User: The target is triosephosphate isomerase from the Patescibacteria group.

Target sequence: MKTLIIANWKMNPKSLKEAQELFEVVKAGVKKNKNVEVVICPPFMYLPALINKGLAIGAQNCHWEAQGAYTGEVSPAMLADAGAEYIILGHSERRRYLGETDEIINLKLKAALKARLKPIICIGEKEGEGIESVVENQLTKILVNIPGGQLKNIIIMYEPVWAISTTAGCKKCSPDEALSASLFIRRVIAKLYSRFFSDQITIVYGGSVDSKNIADYVVKAGLAGALVGAASLKAEEFIKIVKTL

Starting nanobody, numbered sequentially along its chain: QVQLVESGGGMVQPGGSLRLSCAASGFTFKYHNMAWVRRAPGKGPEWVSTIDAFDDSTYYADSVKGRFTISRDNAKNTLYLQMNSLKPEDTALYYCARNRKVEPEIGLSGLDYWGQGTQVTVSS

A model of the two together, with the target as the first chain:
């Protein structure tokens, strides 16, 4: 199966021209790699200009209703119709700055799956929190009423909030810690569903990665890929991440 | 750094018993399936036993069933192998190994870190 490398552009770059330039350089640089699926997740404003241009495109959020009186929101149905394939849900920045709860993320997940998008569900503990209590609770709430047959369509992104590069005093999450966290996540899925579904779930790493460490998480620790933040905005570095794999 | 340090080996007469220990550090021991593997003189590695991290289910090679018992103490990050009714053919270097896979494996698949081994010699 292909390794999954997701570029989370966050709220960048500042202009459509810069977004198109970044996209084209990245596309050209990664086009020969058959071992990696590259997904670009731009802000909504740039999404229509980048869809169907040679790389898979994901959104960074959605609303849970298909349409209606939700001024400013974008639905999964709209994203799917435009040609988006992936969607990031429950990113730590949305939890922190926008108050997203696991219950809201569950609603978005159901809507994304109904629209046949591939949801990337972000989970992770803050500094001082235990992975067992926090991550199990997140998964339990997010996966309420999600049939086990849908788990193959879901990507779990483990993002230890204490290891995010923008966190003051951040510590690194080692590849072995990320591996151990992924095994815990699979145990939670086995409890909620079965060992069969636990083996089917795709788990990617969402902490700080660069071209120097990506192989330690993907090749050595065996995670299915990574969601790349800051480094995704540096075309040369992002291409190097992909080429290392 | 992942470290696995075996101890408890030694020389014992046929029919005797030994208890091997493996001290683990550098990773979250309780989430990993763990195995014992042995290498007899002149032979390749042979899987001995696996313990499942989920429910502590145990699996054994046919050659040791009923005589060996794998167990773990997650509070001490320690894996054990109780070896009873030892035979000369049990003579080998015994390794503790960590598995990177979520499913318990019968055999050597998924074993990514091995200790240095502890020698068990069963002879008159």
């Amino acid at each position: 199966m292909k390794t999954l490398i997701i570029a989370n552009w966050k709220m960048n770059p500042k202009s459509l021209k810069e977004a198109q330039e970044l996209f084209e350089v990245v596309k050209a640089g990664v086009k020969k790699n058959k071992n990696v699926e590259v997904v670009i997740c731009p802000p909504f404003m740039y999404l229509p200009a980048l869809i169907n241009k040679g790389l898979a495109i994901g959104a960074q959020n959605c609303h849970w209703e298909a349409q209606g009186a939700y001024t400013g929101e974008v639905s999964p149905a709209m994203l799917a119709d435009a040609g988006a394939e992936y969607i990031i849900l429950g990113h730590s920045e949305r939890r922190r700055y926008l108050g997203e709860t696991d219950e809201i993320i569950n609603l978005k997940l159901k809507a994304a799956l109904k629209a046949r998008l591939k949801p990337i569900i972000c989970i992770g503990e803050k500094e001082g929190e235990g992975i067992e209590s926090v991550v199990e609770n997140q998964l339990t709430k997010i996966l309420v009423n999600i049939p086990g047959g849908q788990l193959k369509n879901i990507i779990i992104m483990y993002e230890p909030v204490w290891a995010i590069s923008t966190t003051a005093g951040c510590k690194k999450c080692s590849p072995d810690e990320a591996l151990s966290a992924s095994l815990f996540i699979r145990r939670v899925i086995a409890k909620l569903y079965s060992r069969f579904f636990s083996d089917q779930i795709t788990i990617v790493y969402g902490g700080s990665v660069d071209s120097k460490n990506i192989a330690d998480y993907v090749v050595k620790a065996g995670l299915a890929g990574a969601l790349v933040g800051a480094a995704s905005l540096k075309a040369e570095e992002f291409i190097k991440i992909v080429k290392t794999l | 750094q992942v470290q696995l340090v075996e101890s408890g080996g030694g020389m014992v007469q046929p029919g005797g018993s030994l208890r091997l220990s493996c001290a683990a550090s550098g990773f979250t021991f309780k989430y990993h399936n763990m195995a014992w593997v042995r290498r007899a003189p002149g032979k390749g590695p042979e899987w001995v036993s696996t313990i499942d991290a989920f429910d502590d289910s145990t699996y054994y090679a046919d050659s040791v069933k009923g005589r060996f018992t794998i167990s773990r103490d997650n509070a001490k990050n320690t894996l054990y192998l109780q070896m009873n009714s030892l035979k000369p053919e049990d003579t080998a270097l015994y390794y503790c190994a960590r598995n990177r896979k979520v499913e318990p494996e019968i055999g050597l698949s998924g074993l990514d870190y091995w200790g240095q081994g502890t020698q068990v010699t069963v002879s008159s």

Expert: All structures and binding effects discussed here are computed predictions, not measurements.

User: The first mutant combines T28L and H32K. The binder's Thr28 grazes target Ser180, while its His32 hydrogen-bonds to that serine and rests against Leu179 and Leu183. What happens?

Expert: It is expected to be a much weaker binder, so the start remains the baseline. No reliable binding pose emerges. A charged lysine may suit the two leucines poorly, but its effect cannot be separated from that of T28L.

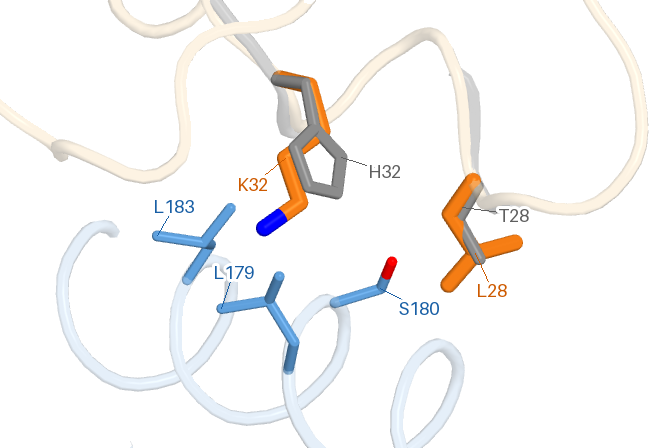
H32K and T28L overlaid on the earlier pose near target Leu179, Ser180 and Leu183, with old side chains gray, new ones orange and target residues blue. Dashes in these pictures mark polar contacts in a single prediction; a bond that most other predictions lack is treated as absent in the text.

User: What about Y31G, D52L and R98Y? Binder Tyr31 hydrogen-bonds to target Glu132 and lies against it, Ser180 and Phe184. Binder Asp52 and Arg98 form salt bridges with target Arg195 and Asp176, respectively.

Expert: A much weaker binder is expected, and the baseline stays. The mutant cannot be placed with confidence, plausibly because it gives up an aromatic contact and both charge pairs at once.

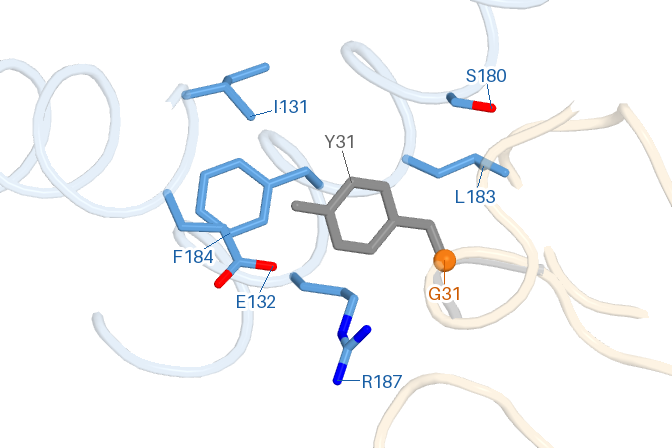
Y31G overlaid on the earlier pose, near target Glu132, Ser180 and Phe184.

User: How do D52I, V102L and P104L fare? Binder Asp52 pairs with target Arg195, which binder Pro104 just brushes, and binder Val102 leans on target Arg186.

Expert: This too is expected to be a much weaker binder and is dropped. Its pose is uncertain. Losing the salt bridge is one possible cause, though replacing proline could also reshape the CDR3 loop.

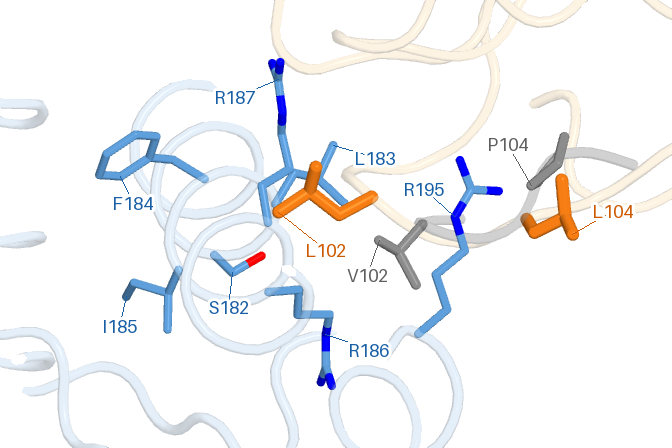
V102L and P104L overlaid on the earlier pose, near target Leu183, Arg186 and Arg195.

User: And R100Y alone? Arg100, in the binder's CDR3, hydrogen-bonds to the backbone of target Lys220.

Expert: It is expected to bind about as well as the baseline, which is retained. Tyr100 lies against target Leu179, apparently trading a polar contact for a nonpolar one of similar worth.

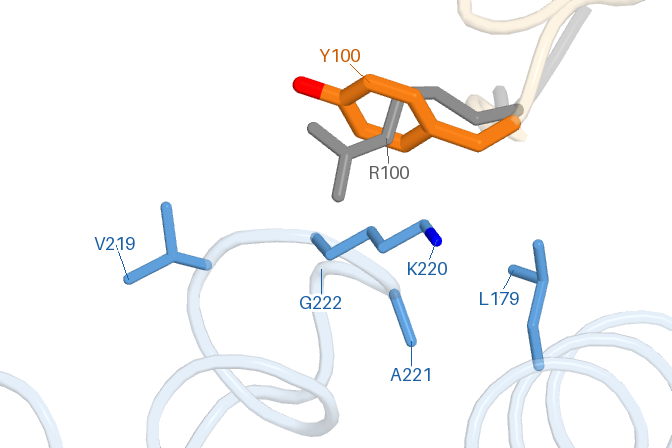
R100Y with target Leu179 and Lys220.

User: What does H32F do? His32, in the binder's CDR1, touches target Leu179 and Leu183 and hydrogen-bonds to Ser180.

Expert: This mutant is expected to be a much stronger binder and becomes the baseline. Phe32 loses the hydrogen bond but contacts the same target residues. The leucines make this stretch of helix greasy, so a nonpolar ring probably fits better than histidine, which is more costly to remove from water.

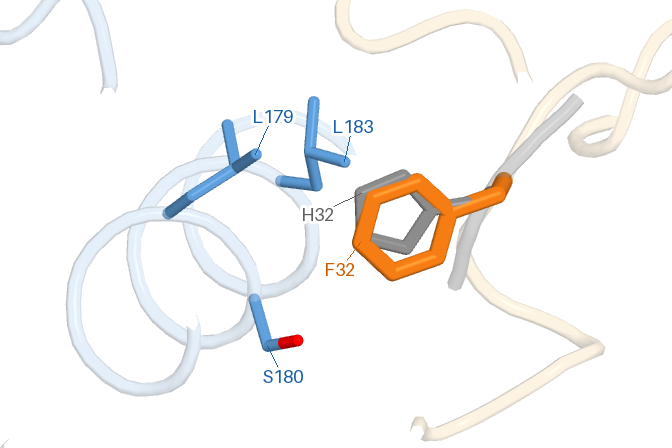
H32F with target Leu179, Ser180 and Leu183.

User: With Phe32 in place, what about Y31P, D52S and P104T? Binder Tyr31 meets target Glu132, Ser180 and Phe184. Target Arg195 pairs with binder Asp52 and lightly touches binder Pro104.

Expert: The expectation is a much weaker binder, so none is kept. There is no dependable pose. Proline removes the aromatic ring and may distort CDR1, while serine lacks aspartate's charge, but the blame cannot be apportioned.

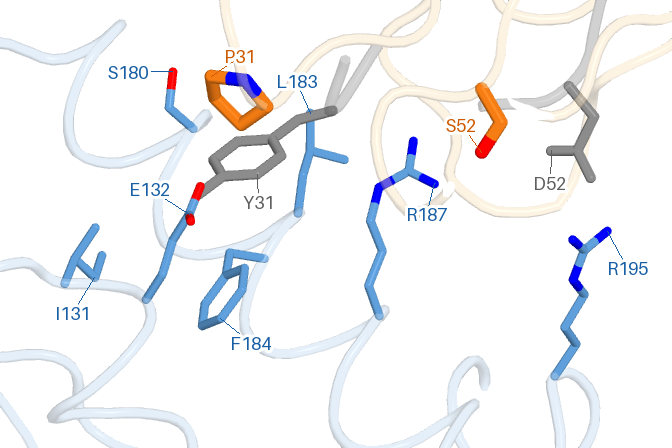
Y31P and D52S with target Glu132, Phe184 and Arg195.

User: Next are R98H and D112E. Binder Arg98 forms a salt bridge with target Asp176, and binder Asp112 puts a like charge near that aspartate.

Expert: The pair is expected to make a much weaker binder, leaving the baseline unchanged. No convincing complex is predicted. Short, mostly neutral histidine probably loses the bridge, and glutamate preserves the potentially repulsive charge.

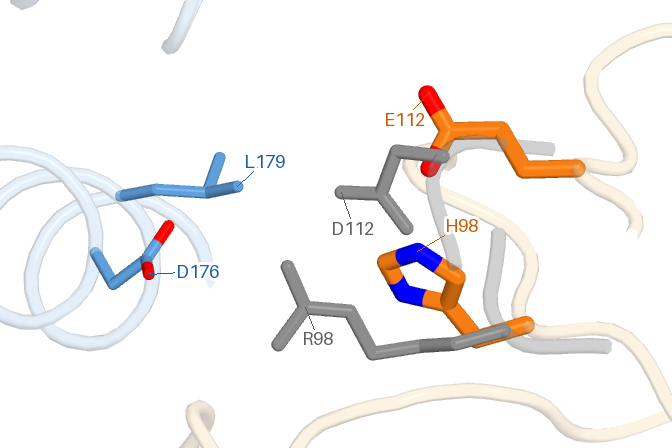
R98H and D112E with target Asp176 and Leu179.

User: What if R98Y is the only mutation, replacing the binder arginine that pairs with target Asp176?

Expert: Again a much weaker binder is expected, and Arg98 stays. This change alone leaves no trustworthy pose, suggesting that the salt bridge is an anchor for which a neutral aromatic ring cannot substitute.

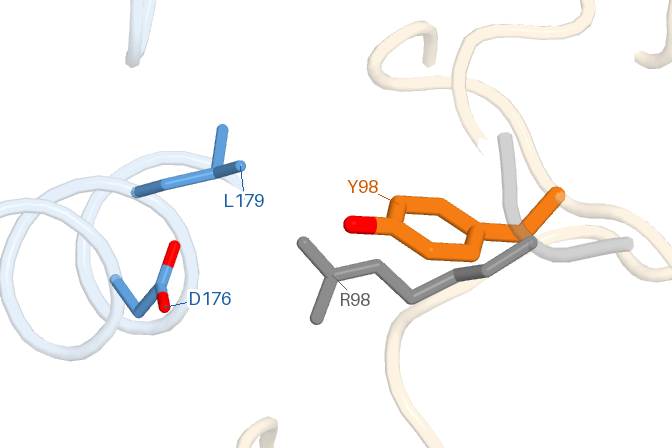
R98Y with target Asp176 and Leu179.

User: How about R100W with E103D? In this baseline, binder Arg100 rests on target Leu179, and binder Glu103 sits against the similarly charged target Asp199.

Expert: This is expected to be a weaker binder and is set aside. Trp100 touches target Leu179 and Gly222. Asp103 gains a salt bridge to target Arg195 but remains near Asp199, and binder Tyr31 picks up target Leu183. These apparent gains do not explain the decline.

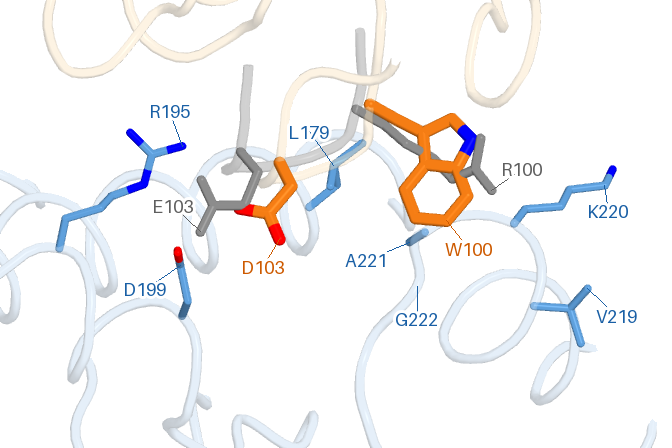
R100W and E103D with target Leu179, Arg195, Asp199 and Gly222.

User: And Y31M with F32H? Binder Tyr31 hydrogen-bonds to target Glu132 and touches Ser180 and Phe184, while binder Phe32 covers target Leu179, Ser180 and Leu183.

Expert: The mutant is expected to be a much weaker binder, so the baseline holds. Its placement is unresolved. Restoring histidine presumably undoes the earlier gain, and methionine may add to the loss because it lacks tyrosine's ring and hydroxyl.

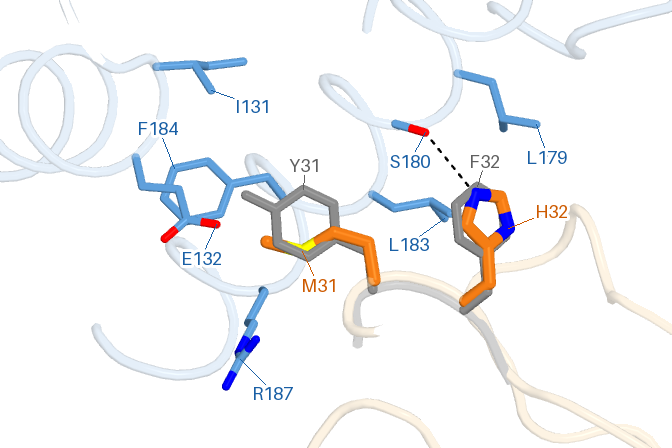
Y31M and F32H with target Glu132, Leu179, Leu183 and Phe184.

User: What does R98T do at the binder position that bridges to target Asp176?

Expert: It is expected to yield a much weaker binder and is not carried forward. No pose is well supported. Since small threonine fares poorly just as bulky tyrosine does, the likely problem is losing arginine's long, positively charged side chain.

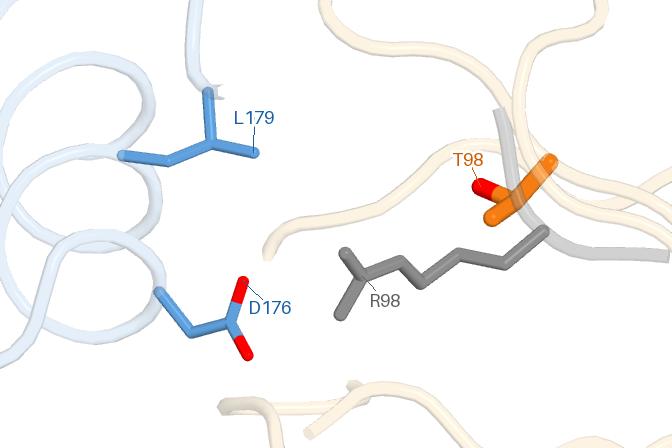
R98T with target Asp176 and Leu179.

User: Consider V102Q and E103R. Binder Val102 touches target Arg186 and makes a backbone hydrogen bond to Arg195. Binder Glu103 still lies against target Asp199.

Expert: A stronger binder is expected, and both mutations join Phe32 in the baseline. Gln102 keeps valine's contacts. Arg103 forms a salt bridge with target Asp199 and lies against it and Arg195. Turning repulsion into attraction probably outweighs the like charge of Arg195, although neither mutation is tested alone.

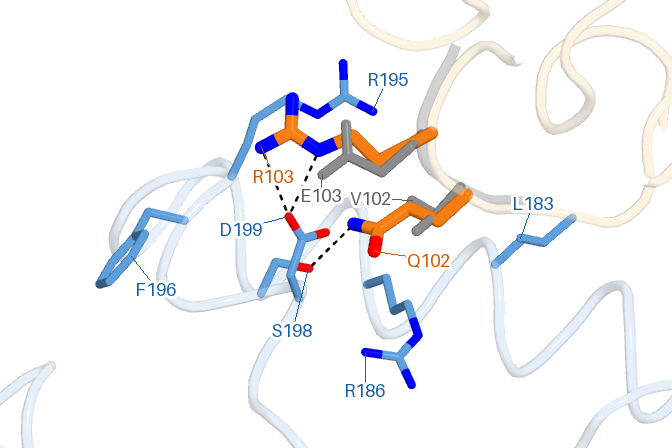
V102Q and E103R with target Arg186, Arg195 and Asp199.

User: What about R98K with R100Y? Binder Arg98 pairs with target Asp176, and binder Arg100 contacts target Leu179.

Expert: This is expected to be a much weaker binder, so both arginines remain. Lys98 loses the salt bridge and only skims target Leu179. Tyr100 keeps its contact with that leucine, and binder Tyr113 gains a hydrogen bond to target Asp176. R100Y makes little difference in the starting design, so suspicion falls on lysine: positive charge may be insufficient without arginine's reach and forked tip.

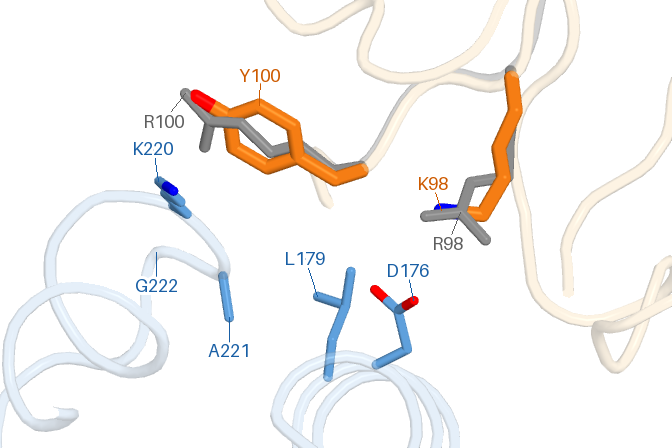
R98K and R100Y with target Asp176, Leu179 and Lys220.

User: And Y31H alone? Binder Tyr31 now contacts target Glu132, Ser180, Phe184 and Arg187, with a hydrogen bond to Glu132.

Expert: It is expected to be a weaker binder, and tyrosine stays. His31 hydrogen-bonds to target Glu132 and Ser180 and touches Phe184, but no longer Arg187. Binder Lys30 settles against target Glu132, while binder Arg100 and Arg103 lose their packing against target Leu179 and Asp199, respectively. Tyrosine's broader surface seems to be worth more than the added hydrogen bonds.

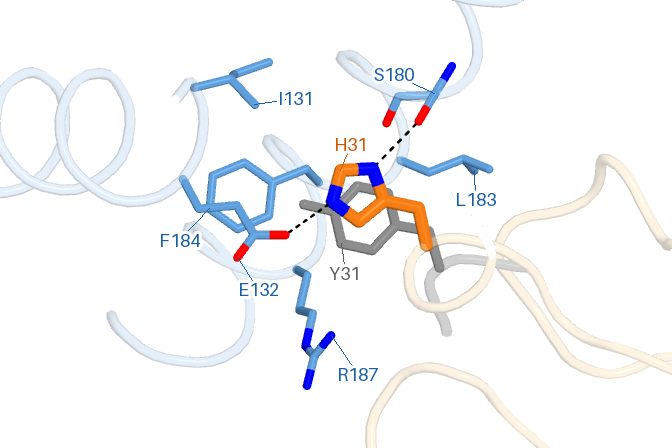
Y31H with target Glu132, Ser180, Phe184 and Arg187.

User: How do F54V, R100A and Q102W fare? Phe54, in the binder's CDR2, touches target Ala190, Lys191 and Arg195, and binder Arg100 touches target Leu179. Binder Gln102 meets target Arg186 and makes a backbone hydrogen bond to Arg195.

Expert: Together they are expected to make a stronger binder, which becomes the baseline. Val54 retains only target Arg195, and Ala100 scarcely reaches target Leu179 and Leu183. Trp102 spreads across target Leu183, Arg186, Arg187, Ala190, Arg195, Ser198 and Asp199, keeping the backbone bond and adding hydrogen bonds to Ser198 and Asp199. Its large ring plausibly drives the gain, perhaps given room by the two smaller residues, but no mutant isolates it.

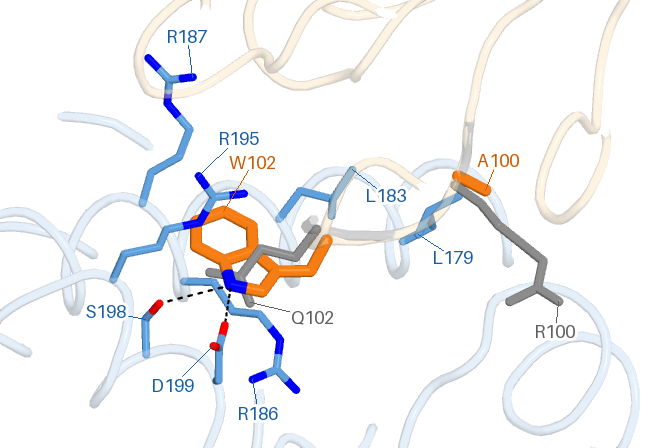
Q102W and R100A with target Leu179, Leu183, Arg186, Arg195, Ser198 and Asp199.

User: Which design ranks highest overall?

Expert: The one carrying H32F, F54V, R100A, V102W and E103R relative to the start. It is expected to be a much stronger binder than the starting nanobody, and its interface is confidently predicted.

Its sequence: QVQLVESGGGMVQPGGSLRLSCAASGFTFKYFNMAWVRRAPGKGPEWVSTIDAVDDSTYYADSVKGRFTISRDNAKNTLYLQMNSLKPEDTALYYCARNAKWRPEIGLSGLDYWGQGTQVTVSS

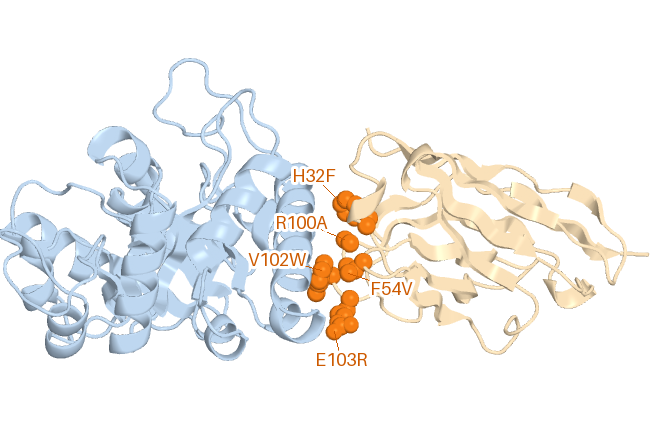
The whole final complex, with the target pale blue, the binder pale orange and side chains that differ from the start as orange spheres.

User: What does this target want from a binder?

Expert: The predictions favor aromatic side chains against the target's helices, flanked by complementary charges. Single mutations give the clearest support to three binder residues: Phe32 on target Leu179 and Leu183, Tyr31 across target Glu132 and Phe184, and Arg98 paired with target Asp176.

Combined mutations favor a broad tryptophan at binder position 102 alongside small residues at 54 and 100, and arginine at 103 facing target Asp199. Binder Lys30 and Asp52 also form salt bridges, with target Glu132 and Arg195, though neither is tested individually.

The predictions argue against histidine at binder position 31 or 32, against an acidic residue facing target Asp199, and against replacing binder Arg98, probably even with lysine.